The target is thioredoxin from Chloroflexota: MSEVNYVTKDKFKEDVLEAGTPILIDFTADWCGPCKMMAPVLAELAKEWEGKIKILKLDVDENKEIAARYGVMSIPTLMLFVNGEVAERLTGYKPKKKLIKKFREYIN

The starting binder is a nanobody, numbered sequentially along its chain: QVQLQESGGGLVQAGGSLRLSCAASGNTSSIKSMGWYRQAPGKEREFVAAILSPDFTLYADSVKGRFTISRDNAKNTVYLQMNSLKPEDTAVYYCASGPDDYWGQGTQVTVSS

Folding the sequences together gives this model.
Amino acid sequence: MSEVNYVTKDKFKEDVLEAGTPILIDFTADWCGPCKMMAPVLAELAKEWEGKIKILKLDVDENKEIAARYGVMSIPTLMLFVNGEVAERLTGYKPKKKLIKKFREYIN
Amino acid sequence: QVQLQESGGGLVQAGGSLRLSCAASGNTSSIKSMGWYRQAPGKEREFVAAILSPDFTLYADSVKGRFTISRDNAKNTVYLQMNSLKPEDTAVYYCASGPDDYWGQGTQVTVSS
């Protein structure tokens, strides 16, 4: 069973910016109700997208520098990094079907 | 729909202060966060500050200690107090709200040396 792992600022360059596959970052926090509602959806997608899109979480309370650098003004925010650059951005809770539709061109 | 209206921009000398305001109208109950971005000529729009929840604010490193964001929920207004202004703070400042990405028209801030 795949779990969605956390990334921190110390590993952000290596694990996100220099990654060889698209990385979907879930900007989240423990106090965020909608983030908790989306977590099981992302866990399902992490399994379905294995080898195509890797999903990681970033705790904005612990990584304010990264959240500020990428202009995260609301959570949850999903950002897809491709070759170290943000290719897609989506804010707020979304059901599984909308996430699949949004990111389908990156999993083919 | 939400409408955002910025005010308070202008010309100020380096070392000076300005206070920007952004009033929200329309379906304001849908607003969870409010904040500020800025864009200097020829540069990408960059994040300045935001209030994501009553107890959680974010600031860009370039403005920490000089800028303060605050929100008056009764007036649906966010403020940006800008102190110790530098010429590099010159930009159009945009108010934004989330989670449904609404933007204001922008207000010019010009800091002369």

Every structure and binding effect described here was predicted by computer, and none was measured.

## Mutant 1: positions 56 and 59

Introduced into the starting nanobody, our first baseline, Phe56 to Trp and Tyr59 to His produced a large loss in predicted binding. Both sit in CDR2, where Phe56 had rested against the target's Trp31, Val60, Asp61 and Lys64, while Tyr59 only grazed its Ala68. The mutant could not be placed reliably on the target, so there were no new contacts to inspect. The bigger indole may have crowded the site, but a paired change cannot establish that.

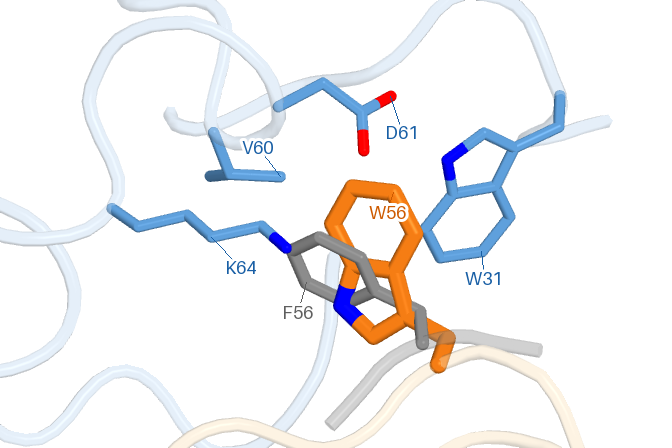
Phe56 to Trp is overlaid on the baseline pose, with the old side chain in gray, the new in orange, and target Trp31, Val60, Asp61 and Lys64 in blue. Each close-up shows one of several predicted models, with close polar atoms joined by dashes; only those that persist from model to model count as bonds in the text.

## Mutant 2: positions 33 and 56

The verdict on Ser33 to Asn with Phe56 to Lys was strongly detrimental to predicted binding. Ser33, in CDR1, had hydrogen-bonded to the backbone of target Met73, and no dependable pose remained. Asparagine might not fit that bond's geometry, while lysine would exchange a nonpolar ring for a positive charge near target Lys64. Either could have been responsible.

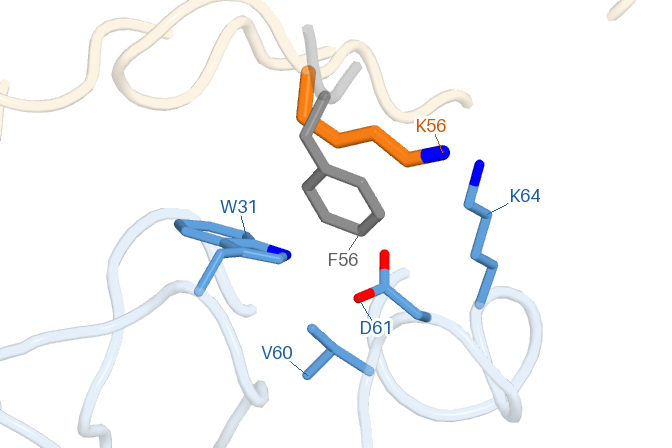
Phe56 to Lys is overlaid on the baseline pose beside target Trp31, Val60, Asp61 and Lys64.

## Mutant 3: positions 96 and 98

The mutant carrying Ala96 to Leu and Gly98 to Asp showed a large loss in predicted affinity. In CDR3, Ala96 had packed against target Met73 and Gly98 had brushed it. The new binding arrangement was uncertain. Both mutations added bulk near the methionine, and one added charge, so this corner may have had little room to spare.

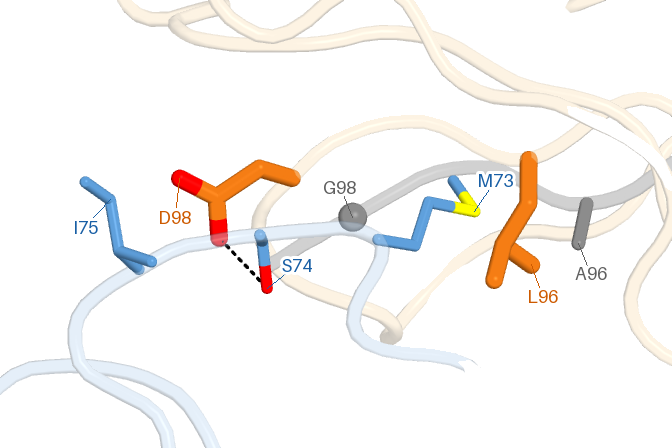
Ala96 to Leu and Gly98 to Asp are shown with target Met73, Ser74 and Ile75.

## Mutant 4: position 99

Judged against the baseline, the Pro99 to Leu mutant had a looser predicted hold on the target. The backbone of this CDR3 proline had hydrogen-bonded to Thr91, on a target strand, and the mutant gave no trustworthy pose. Leucine allows the backbone more freedom than proline, which may have been unhelpful in this particular design.

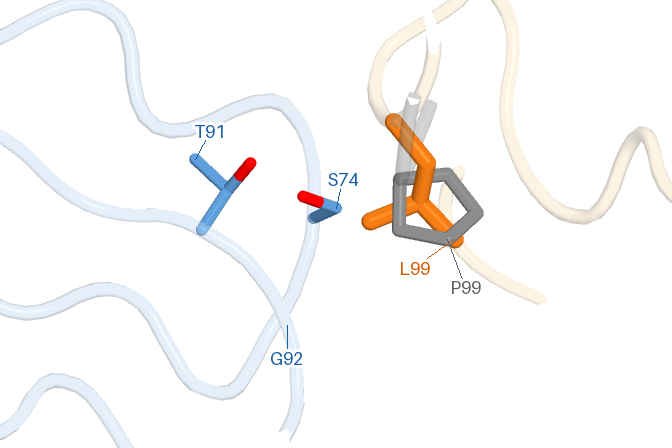
Pro99 to Leu is shown with target Ser74, Thr91 and Gly92.

## Mutant 5: position 33

Introduced alone, Ser33 to Phe sharply reduced predicted binding and left the complex poorly defined. Phenylalanine has no hydroxyl to offer the backbone of target Met73, and it needs far more space. Together with the asparagine mutant, this suggested that a small hydrogen-bonding side chain suited the position.

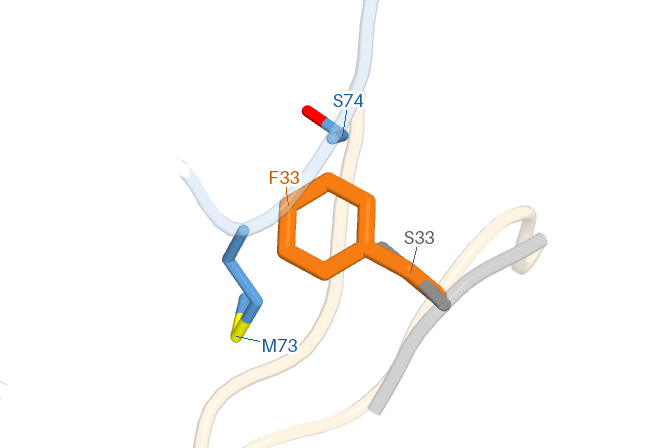
Ser33 to Phe is overlaid on the baseline pose beside target Met73 and Ser74.

## Mutant 6: position 56

Phe56 to Tyr was predicted to be highly detrimental, and no convincing pose emerged. The only addition was a hydroxyl at the tip of the ring that had lain against target Trp31, Val60, Asp61 and Lys64. Such sensitivity suggested that phenylalanine was already at the site's size limit.

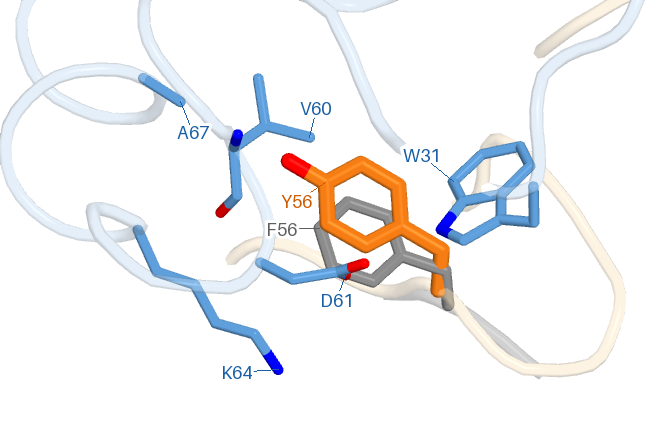
Phe56 to Tyr is shown with target Trp31, Val60, Asp61, Lys64 and Ala67.

## Mutant 7: position 56

The Phe56 to Leu mutant gained predicted affinity and became the baseline. Leucine kept the packing against target Val60, Asp61 and Lys64 but gave up that against Trp31. Notice that losing a contact accompanied an improvement. A smaller, still nonpolar side chain may have let CDR2 settle more comfortably.

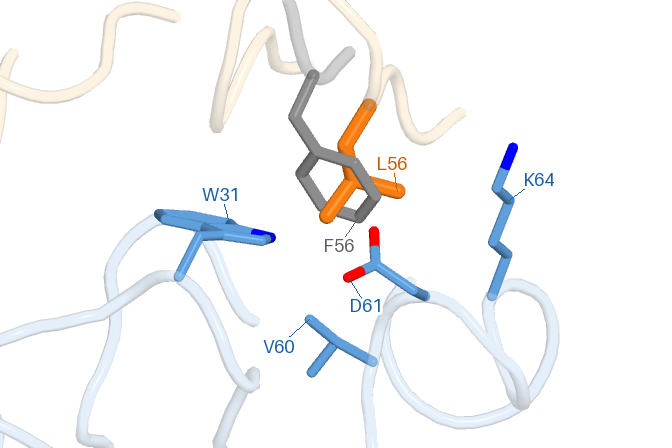
Phe56 to Leu is shown with target Trp31, Val60, Asp61 and Lys64.

## Mutant 8: positions 50 and 56

Against this new baseline, Ala50 to Met with Leu56 to Met gave a much looser predicted hold. Ala50, in CDR2, had touched target Met73, while Leu56 had lain against target Val60, Asp61 and Lys64. The mutant's placement was unreliable. Both replacements were longer, so either might have pushed the surfaces apart despite being nonpolar.

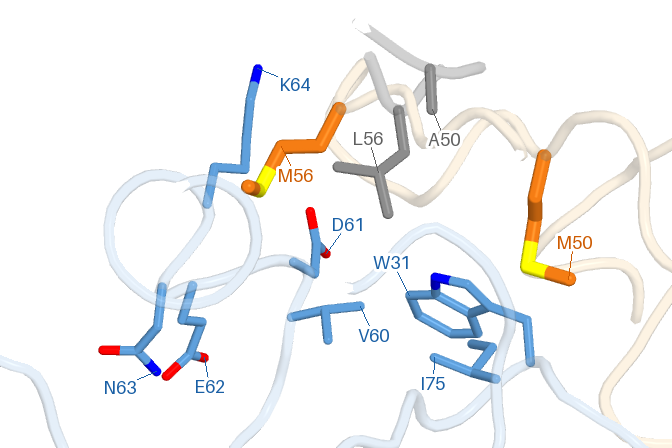
Ala50 to Met and Leu56 to Met are shown with target residues including Trp31, Val60, Asp61, Lys64 and Ile75.

## Mutant 9: positions 56 and 98

Introduced together, Leu56 to Phe and Gly98 to Ser caused a large drop in predicted binding, without a credible pose. The first undid the earlier gain beside target Val60, Asp61 and Lys64. The second put a side chain where glycine had skimmed target Met73 and Ser74. The reversal probably contributed, but its share could not be separated from the serine's.

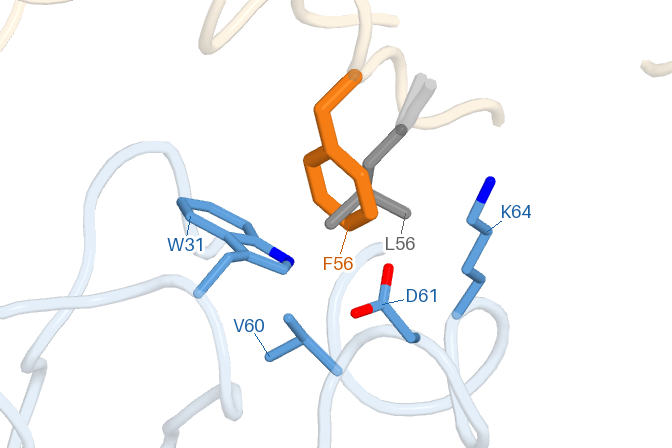
Leu56 to Phe is shown with target Trp31, Val60, Asp61 and Lys64.

## Mutant 10: positions 29 and 56

The predicted verdict on Ser29 to Asp with Leu56 to Thr was beneficial, and both were carried forward. Position 29, in CDR1, made no consistent target contact before or after. Thr56 traded leucine's packing for contact with target Trp31 and a hydrogen bond to target Asp61, and the binder's Leu52 now reached Trp31 too.

Threonine offers both a methyl group and a hydroxyl, a sensible match for an aromatic ring beside a carboxylate. The contacts therefore pointed toward position 56, although the aspartate's contribution was never tested separately.

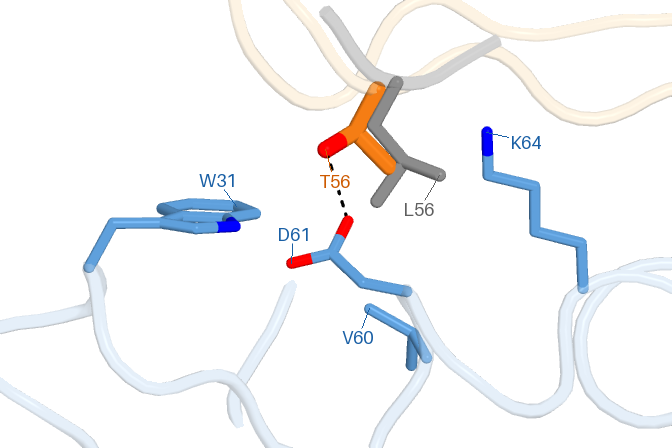
Leu56 to Thr is shown with target Trp31, Val60, Asp61 and Lys64.

## Mutant 11: position 52

The Leu52 to Val mutant lost a great deal of predicted affinity and had no well-defined pose. In CDR2, Leu52 had bridged Trp31 and Met73, on two separate target loops. Valine is also nonpolar, but it is shorter and branches closer to the backbone, so it probably could not span that gap.

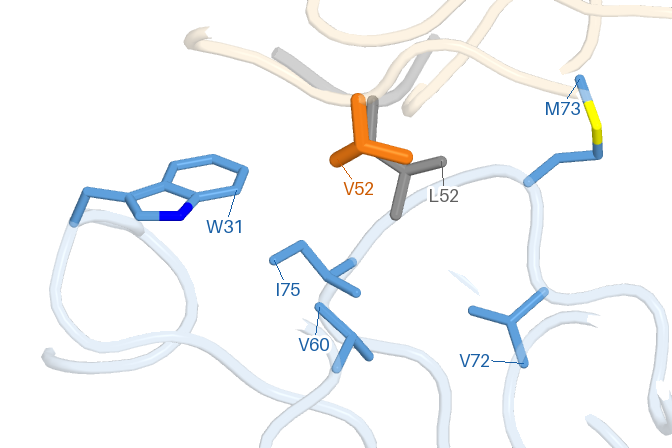
Leu52 to Val is shown with target Trp31, Val60, Val72, Met73 and Ile75.

## Mutant 12: positions 58 and 59

Compared with the baseline, Leu58 to Met with Tyr59 to Arg left the predicted grip far weaker and the pose unresolved. Leu58, in CDR2, had packed on Lys64 and Ala67 of a target helix, with Tyr59 just touching that helix's Ala68. Methionine may have fitted less snugly, or arginine may have been unwelcome near the target's lysine.

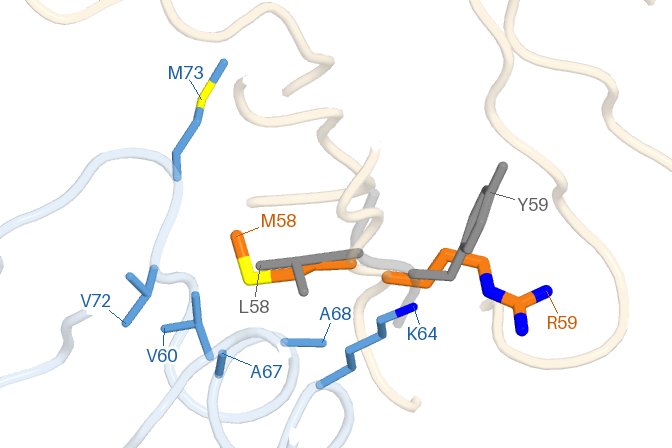
Leu58 to Met and Tyr59 to Arg are shown with target residues including Val60, Lys64, Ala67 and Ala68.

## Mutant 13: position 56

Introduced into the baseline, Thr56 to Phe produced a large loss in predicted binding, and the nanobody could not be positioned with confidence. Restoring the original ring removed the hydroxyl available to target Asp61 and returned bulk beside target Trp31. Because Asp29 stayed in place, this comparison showed that threonine itself was favored over phenylalanine.

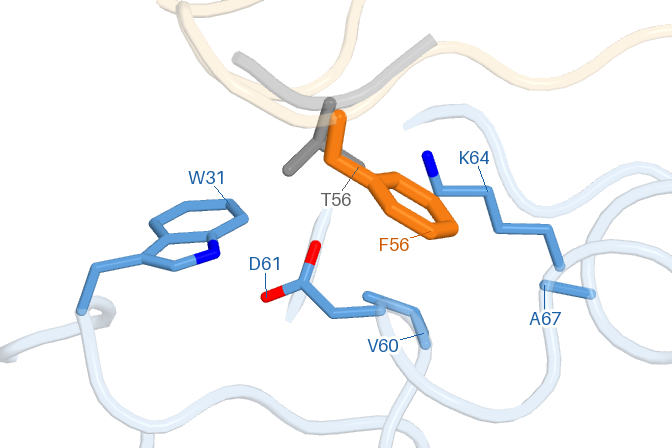
Thr56 to Phe is overlaid on the baseline pose beside target Trp31, Val60, Asp61, Lys64 and Ala67.

## Mutant 14: position 58

Leu58 to Asp was judged very detrimental to predicted binding, with no reliable pose. An aspartate near target Lys64 might look like a ready salt bridge, but much of a lysine side chain is hydrocarbon. Leucine had packed against that residue and target Ala67, and a short, charged group probably could not replace this nonpolar cover.

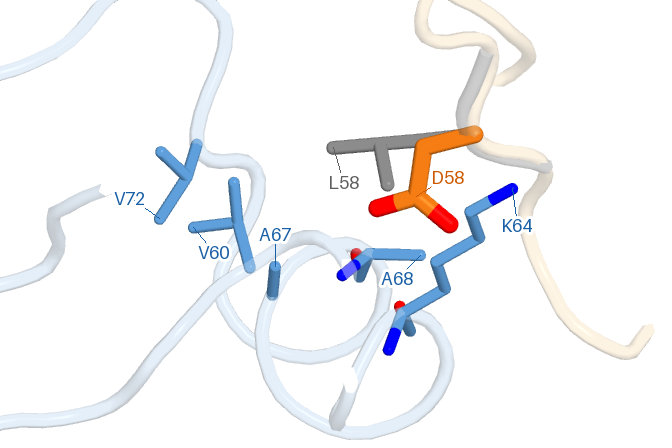
Leu58 to Asp is overlaid on the baseline pose beside target Val60, Lys64, Ala67, Ala68 and Val72.

## Mutant 15: positions 55 and 99

The mutant combining Asp55 to Arg with Pro99 to Leu gained predicted affinity and became the baseline. Before and after, position 55 in CDR2 only grazed target Lys64. Position 99 likewise made only glancing contact with target Ser74 and Thr91, the proline's original hydrogen bond having already disappeared.

The visible changes lay elsewhere. The backbone of Gly98 gained a hydrogen bond to target Ser74, framework Phe47 gained packing on target Met73, and framework Tyr37 lost its hydrogen bond to the backbone of target Gly71. This suggested a small reseating of the nanobody. Pro99 to Leu alone had been unfavorable earlier, so its effect may have depended on the background, or the arginine may have driven the gain.

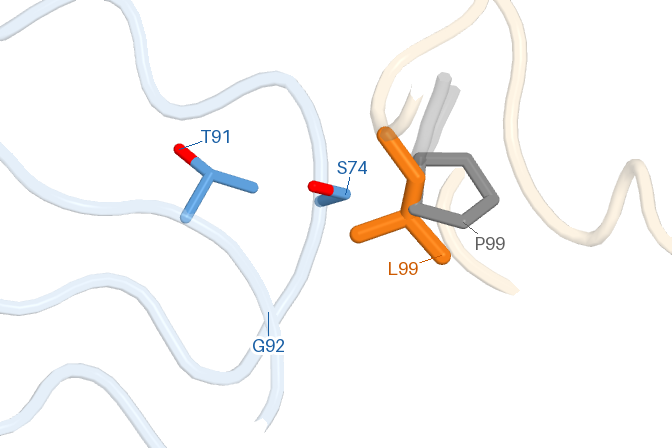
Pro99 to Leu is shown with target Ser74, Thr91 and Gly92.

## Mutant 16: positions 35 and 56

Judged against that baseline, Gly35 to Ser with Thr56 to Arg gave a far looser predicted hold and no settled pose. Gly35, in CDR1, had lightly touched target Met73, where a new side chain might intrude. Arginine could in principle pair with target Asp61, but it may have been too long for the space threonine occupied beside target Trp31.

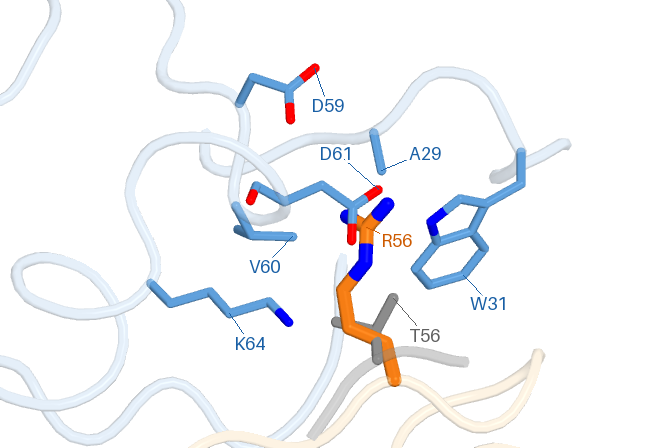
Thr56 to Arg is overlaid on the baseline pose beside target residues including Trp31, Asp59, Val60, Asp61 and Lys64.

## Mutant 17: positions 98 and 99

Introduced together, Gly98 to Ser and Leu99 to Pro greatly weakened predicted binding. Here the new contacts could be read. Ser98 lacked glycine's backbone hydrogen bond to target Ser74 and merely brushed that residue and Met73. Pro99 made no lasting contact, and the binder's Phe47 lost its packing on target Met73. Both contacts gained in mutant 15 had gone, perhaps because the pair restricted the shapes CDR3 could adopt.

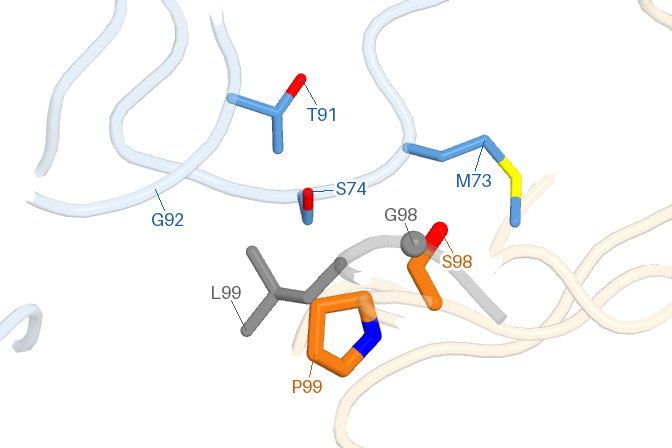
Gly98 to Ser and Leu99 to Pro are shown with target Met73, Ser74, Thr91 and Gly92.

## Mutant 18: positions 56 and 98

The predicted verdict on Thr56 to Ser with Gly98 to Met was strongly detrimental, and the pose was uncertain. Serine kept a hydroxyl for target Asp61 but lacked the methyl that may have helped packing on target Trp31. Methionine added bulk where glycine's backbone had bonded to target Ser74. Either change could have explained the loss.

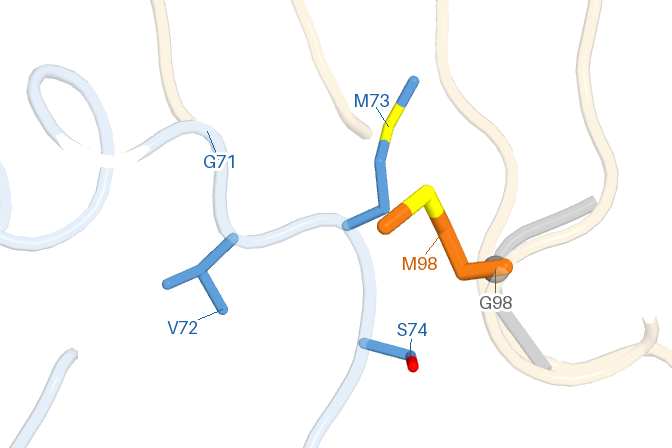
Gly98 to Met is overlaid on the baseline pose beside target Gly71, Val72, Met73 and Ser74.

## The resulting design

The best design overall was mutant 15, which differed from the start by Ser29 to Asp, Asp55 to Arg, Phe56 to Thr and Pro99 to Leu. Its predicted binding was far better than the starting nanobody's, although its modelled interface was only moderately confident.

Its sequence was: QVQLQESGGGLVQAGGSLRLSCAASGNTDSIKSMGWYRQAPGKEREFVAAILSPRTTLYADSVKGRFTISRDNAKNTVYLQMNSLKPEDTAVYYCASGLDDYWGQGTQVTVSS

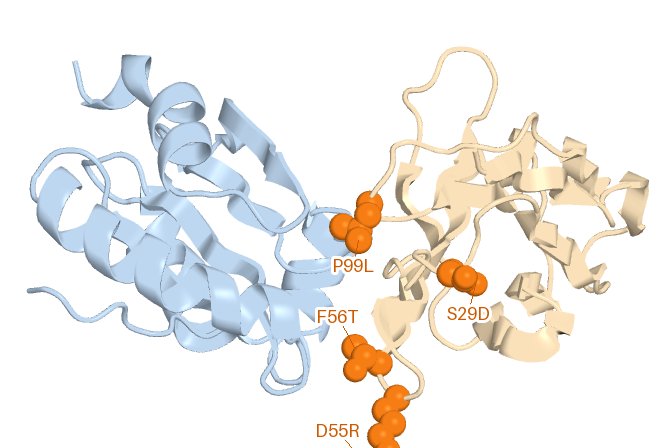
The final complex is shown with the target in pale blue, the binder in pale orange, and side chains that differ from the start as orange spheres.

## What the predictions favored

The predictions favored a close nonpolar fit around target Met73, supplied by the binder's Tyr37, Phe47, Ala50 and Leu52. Phe47 also covered target Ala68 and Gly71. Leucine's reach at position 52 appeared important, linking target Met73 with Trp31 and Val60, while Ser53 added contact with Trp31. Position 58 suited a nonpolar leucine against target Lys64, Ala67 and Val72.

Polar contacts came from small residues. Ser33 bonded to the backbone of target Met73, and the backbone of Gly98 bonded to target Ser74. Position 56 did best with compact threonine, which touched target Trp31 and bonded to Asp61. The value of Asp29, Arg55 and Leu99 individually remained unresolved.

The predictions argued against aromatic bulk at binder positions 33 and 56, shortening Leu52, and an acidic residue at 58. Every mutant that enlarged Gly35, Ala50, Ala96 or Gly98 also fared badly, though always alongside another mutation, so keeping these positions small was the more tentative lesson.